# A helical minibinder against Fusobacterium integration host factor subunit alpha

The starting design was a 63-residue minibinder that laid two helices against integration host factor subunit alpha from Fusobacterium, part of a DNA-bending protein. All structures and binding outcomes described here were computed, and none was measured.

Target sequence: MMKKKDFVALYQELGNIESFSVAAQQVELFMETMKVAMEKDDLVILRKFGNFEKRILKGREGRNPKTGEMIMTETKYRVNFKPASTFNKRIDDFTKGQEKSSKKKSRKLKNK

Starting binder: SEAQKEVSQARSNLFQAMKDYLQAVKAGDEEAEKQGLDNVYKAFDVFIDAIEKLIKEREKANQ

The two are predicted to dock like this:
Amino acid sequence: MMKKKDFVALYQELGNIESFSVAAQQVELFMETMKVAMEKDDLVILRKFGNFEKRILKGREGRNPKTGEMIMTETKYRVNFKPASTFNKRIDDFTKGQEKSSKKKSRKLKNK
Amino acid sequence: SEAQKEVSQARSNLFQAMKDYLQAVKAGDEEAEKQGLDNVYKAFDVFIDAIEKLIKEREKANQ
């Protein structure tokens, strides 16, 4: 599992950024820009990366099991990320290649 | 390298565009907001293209 600090370090390396602090600020700026854009629009499209979309989870009627009283559950909004097809393909190709190599090595080691 | 310089410049431009956008939002200037967000999208595309060029350059150098 990669935590935020490890992600920032990777960003720093890939960007050839001298300062970890500067890399962290750039990661934070990107995340803040995304949040603000999603407050203004229902859809943010980042080409070759993916789409961020705002979705509605509508409230519904229910009954308080303790009192029997009719209640309405709260309507909520959430953000979904839909990766670009090229992103999914890159991950799929890499993973299948890793699995084929691992299965070949594992099969060789397990066979007596 | 030319590709590394291109990536650095594109990254700088992208983050300046993000700062300008967030400033326009804070100021409540709707026209500047719309233009600012469009500028962020354009700068992001340029940055991604520059990264792709750099990756391809490094792959050739390592072959």

Binder helix 1 followed a target helix, with F15, M18, K19, Y21, L22 and V25 covering the stretch from target Q26 to V36. On helix 2, Y41 and F44 rested on the target's strand residues V44, L46 and F49. Acidic side chains formed salt bridges: E33 with target K40, D45 with target R47, and D49 and E52 with target K48. Each mutant was made from, and compared with, the best design up to that point, called the reference.

## The hydrophobic centre and the basic loop

L14F, on binder helix 1, was predicted to be neutral. Leucine had made no steady contact, whereas phenylalanine reached target F30. Binder L22 also gained target E32, but R11 stopped packing against target I17 and Q26, so gains and losses may have cancelled. The swap was not kept.

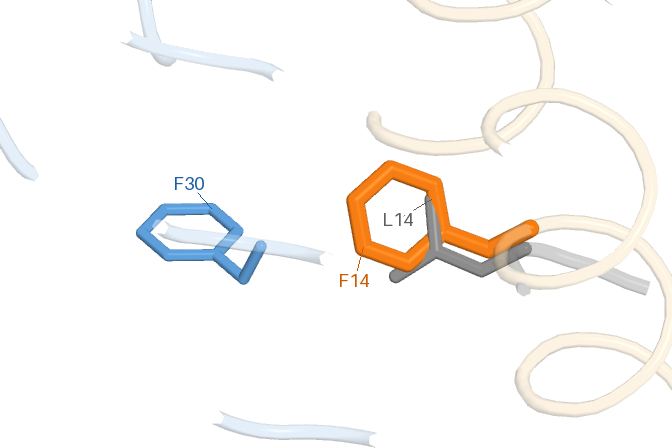
L14F beside target F30, with the old side chain gray, the new one orange and target residues blue. Throughout, dashed lines are the polar contacts of just the one model drawn; the discussion ignores those that don't recur across predictions.

Predicted affinity fell with D45Q on helix 2. Aspartate had paired with R47 in the target's basic loop, and glutamine is longer and uncharged. Losing the salt bridge may have mattered in this setting, but the mutant could not be placed reliably enough to tell.

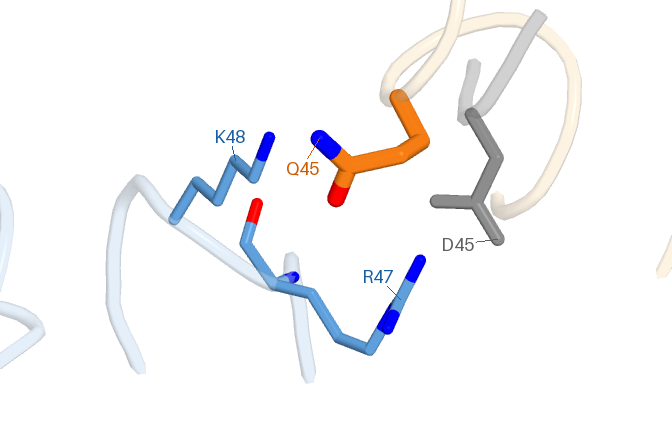
D45Q with target R47 and K48.

The combination of V25I, D49N and E52D was predicted to be damaging. It enlarged the side chain against target V36, neutralized one partner of target K48 and shortened the other. A weaker attraction to that lysine was a possible cause, although no dependable structure emerged.

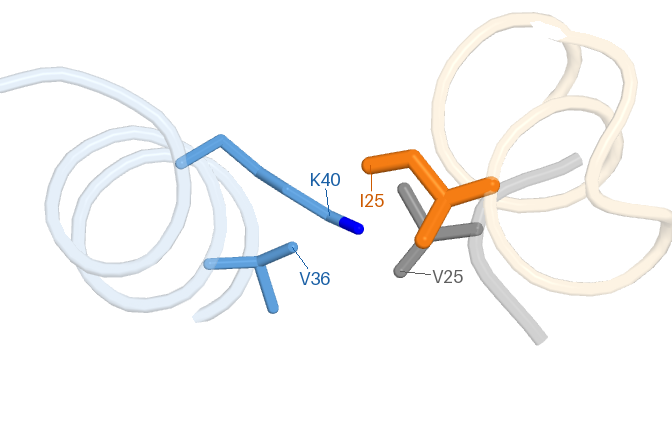
V25I with target V36 and K40.

E52L alone lowered predicted affinity. Glutamate had both lain against target K48 and paired with its charge, and leucine could offer only the packing. The binding mode was uncertain, but the result suggested that charge mattered here.

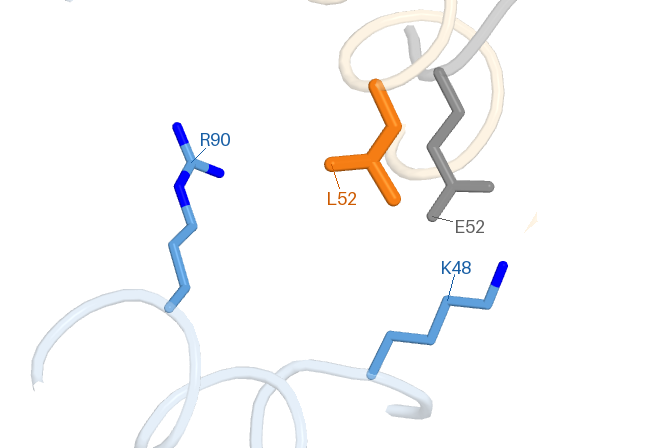
E52L with target K48 and R90.

A mutant carrying M18Y, F44Y and E52D was predicted to be deleterious. Binder M18 had nestled among target L29, F30 and T33, and F44 against target L46 and F49. Tyrosine hydroxyls may have suited these largely nonpolar sites poorly, but with no trustworthy complex and the acid at 52 also shortened, the cause stayed open.

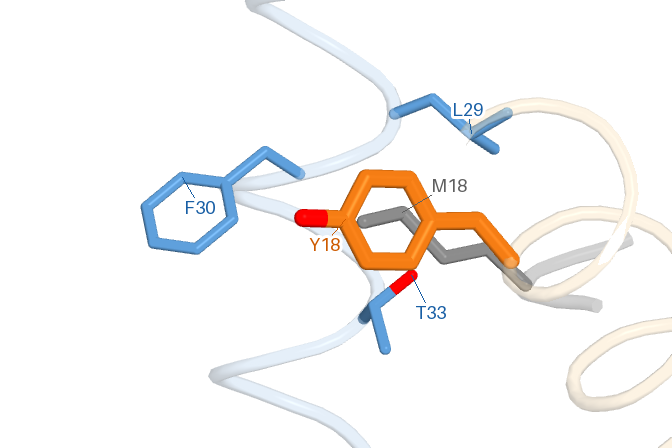
M18Y with target L29, F30 and T33.

With Y21S, Y41F and D45N together, predicted affinity dropped. The swaps removed the ring covering target T33 and V36, a hydroxyl near target V44 and L46, and the charge facing target R47. The mutant's position was unresolved, and any of these losses could have contributed.

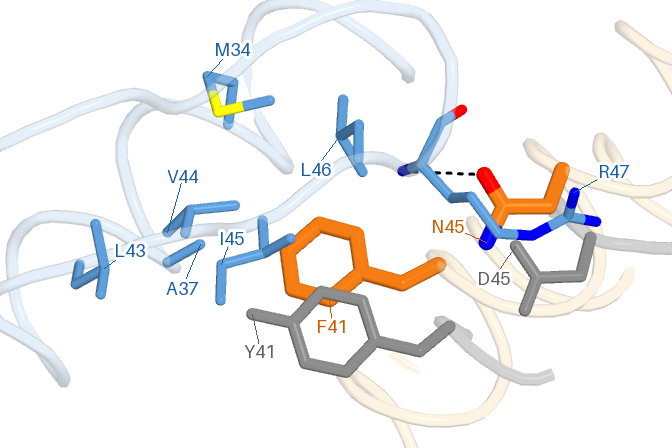
Y41F and D45N with nearby target residues, including V44, L46 and R47.

E52D by itself was predicted to be tolerated, with about the same result as the reference, and was not adopted. Aspartate gave up the packing against target K48 but preserved the salt bridge. Set beside E52L, this implied that charge counted for more than length, and that E52D alone had probably not caused the earlier combined losses.

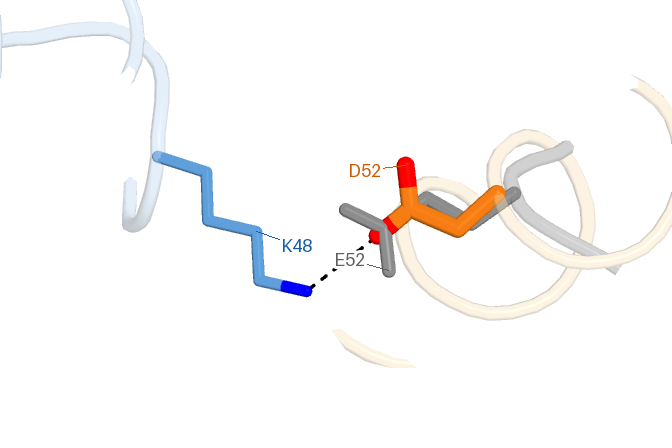
E52D with target K48.

Combining L22T, D45N and E52V was predicted to be damaging, so the starting design remained the reference. Threonine offered less nonpolar surface to target V36, while the other swaps withdrew acids from target R47 and K48. No convincing arrangement was found that could separate these effects.

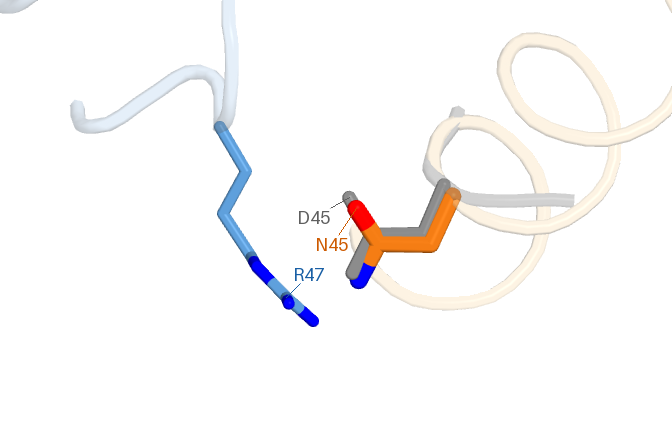
D45N with target R47, the mutant superimposed on the earlier design's pose.

## The start of helix 1 and the strand-facing side of helix 2

Predicted affinity rose sharply with Q4E, R11S and Y41K, and this mutant became the reference. R11 had hydrogen-bonded to the backbone of target G15 and leaned on target I17 and Q26, whereas the small S11 hydrogen-bonded to Q26. Q4 had lacked a steady partner, but E4 made a backbone hydrogen bond with target N16. Nearby, binder V7 settled against target G15, and S8 bonded to both the backbone and side chain of target N16.

On helix 2, K41 only grazed the strand that tyrosine had covered, and I48 and E52 no longer packed against target K48. Removing the bulky arginine may have let helix 1 approach the target's N16 loop, though no swap was tested separately.

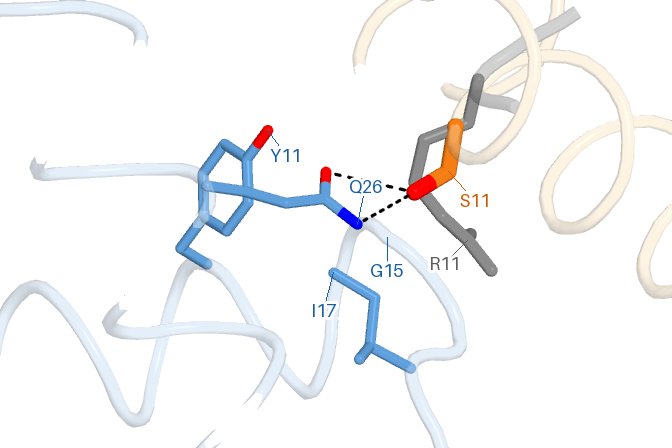
R11S with target Y11, G15, I17 and Q26.

The set S11R, M18N and K41E was predicted to be strongly deleterious. It exchanged the serine bonded to target Q26 for the original arginine, put a short polar amide where methionine had met target L29, F30 and T33, and reversed a charge beside the target strand. Crowding and lost hydrophobic contact were both plausible, but the complex was too uncertain to confirm either.

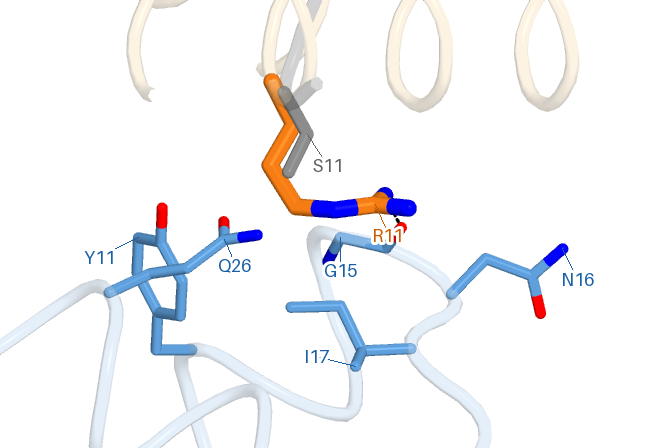
S11R with target Y11, G15, N16, I17 and Q26.

D45Q, now made in the new reference, was predicted to be beneficial and was carried forward. Glutamine still lay against target R47 without the salt bridge, and binder D49 also lost a bridge to that arginine. These contacts did not explain the gain. The same swap had lowered predicted affinity in the starting design, so its effect depended on the surrounding sequence.

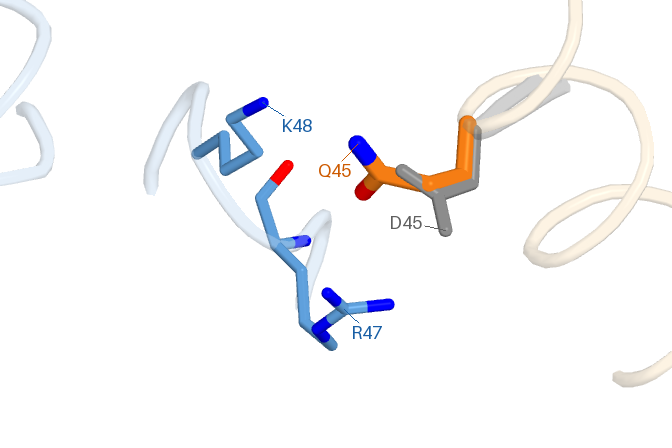
D45Q with target R47 and K48.

Predicted affinity fell steeply when S8V was paired with Q45D. Aspartate recovered its salt bridge to target R47, but valine, which has no hydroxyl, lost serine's hydrogen bonds to target N16. Binder E4 also let go of N16, F15 of target Q25, and F47 of target G15. Undoing the previous swap probably explained part of the fall, and disturbing the loop contacts may have explained the rest.

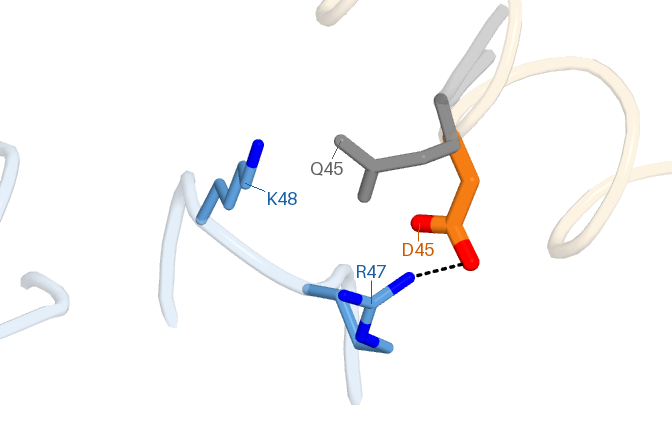
Q45D with target R47 and K48.

## Packing along the target helices

M18F with I48F was predicted to be severely damaging. Rigid rings replaced the flexible methionine against target L29, F30 and T33, and an isoleucine that had only brushed target R47 and K48. The mutant had no reliable placement. Every replacement of M18 had accompanied a loss, hinting that methionine fitted well, but each had come with other swaps.

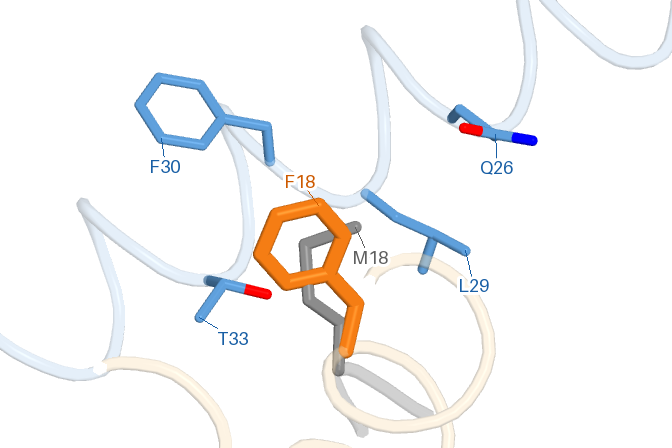
M18F with target Q26, L29, F30 and T33.

E33Y and V40W together brought a large fall in predicted affinity. Tyrosine stayed against target K40 but could not form the salt bridge. Binder V40 had scarcely reached target T33, whereas tryptophan touched target F30, T33, M34 and L46. Meanwhile, binder V25 lost target K40 and L37 lost target A37. The large ring may have wedged its neighbours away, or the missing charge may have outweighed the added packing.

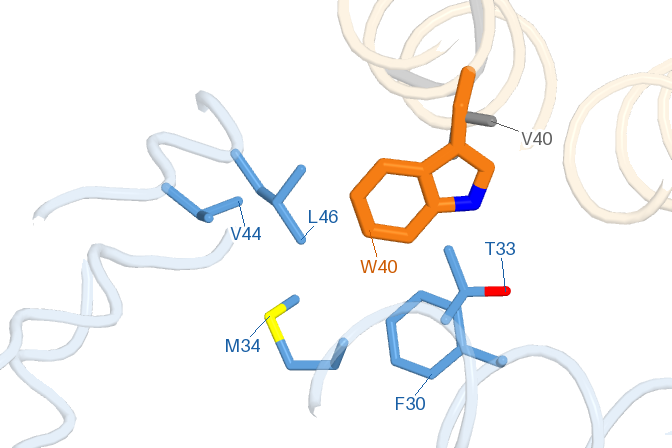
V40W with target F30, T33, M34, V44 and L46.

The pair V25I and I51M was predicted to be highly deleterious. In the reference, V25 touched target V36 and K40, and I51 touched target L14. Both swaps kept the side chains nonpolar, which pointed to size or shape, but without a credible model of the complex the loss went unexplained.

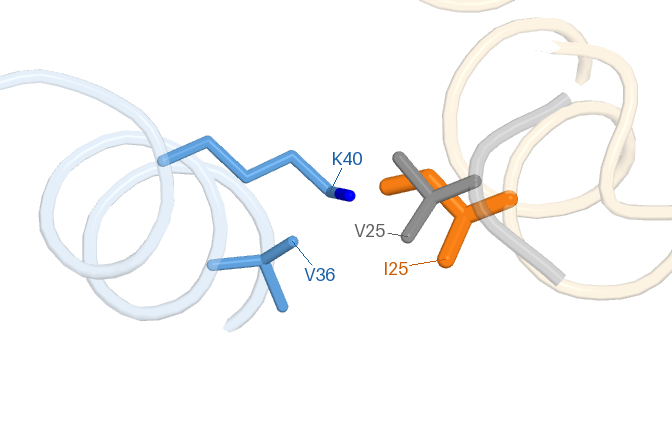
V25I with target V36 and K40.

L14F combined with F15M was predicted to be advantageous, and both swaps were kept. Binder L14 had only skimmed target Y11, while F14 rested against target F30. M15 retained phenylalanine's contacts with target Q25 and Q26 but not L29, which binder L22 also lost. Since L14F had been predicted to be neutral in the starting design, the gain could have come from methionine, from the pairing or from F14 in its changed surroundings.

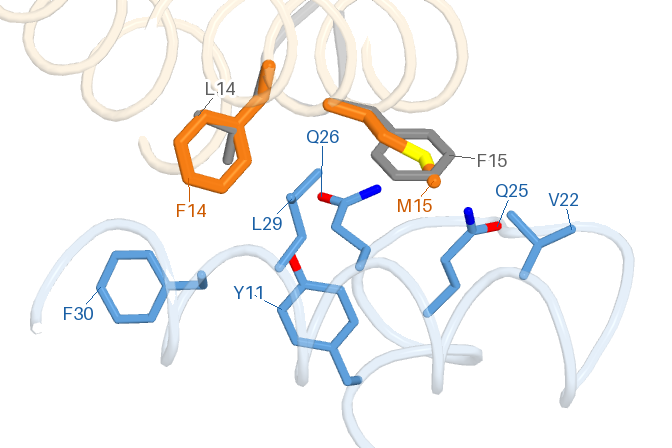
F15M and L14F with nearby target residues, including Q25, Q26, L29 and F30.

## The whole interface

That mutant was the best design overall. It carried Q4E, R11S, L14F, F15M, Y41K and D45Q, and its predicted affinity was far above that of the start.

Final binder: SEAEKEVSQASSNFMQAMKDYLQAVKAGDEEAEKQGLDNVKKAFQVFIDAIEKLIKEREKANQ

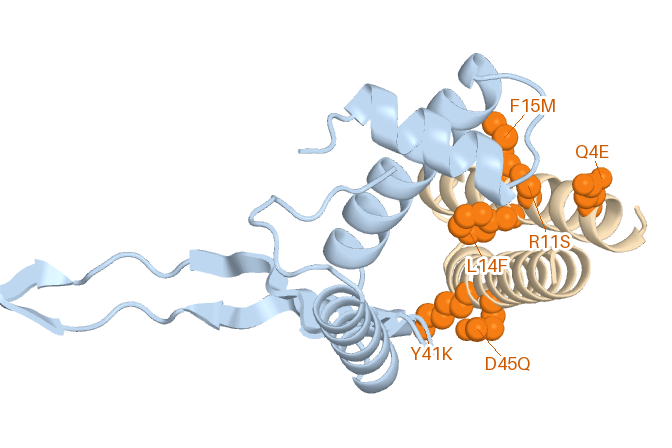
The final complex, with the target pale blue, the binder pale orange and side chains that differ from the start as orange spheres.

The predictions favored small polar side chains early in binder helix 1, with S8 bonding to target N16 and S11 to target Q26, supported by E4 and V7. In the centre they favored a nonpolar surface: F14, M18 and F44 around target F30, M15 beside target Q25 and Q26, and Y21, L22 and V25 over target V36. Binder L37, F47 and I51 extended this packing. Acids at binder positions 33 and 49 met target K40 and K48, and an acid was preferred to leucine at 52. Opposite target R47, glutamine at 45 was favored only after positions 4, 11 and 41 had changed.

The predictions disfavored mutants that removed the S8 hydroxyl, replaced M18, enlarged binder V25 or V40, or neutralized the acids facing the target's lysines. Apart from E52L, these warnings all came from combined swaps, so each marks a likely risk rather than an isolated cause.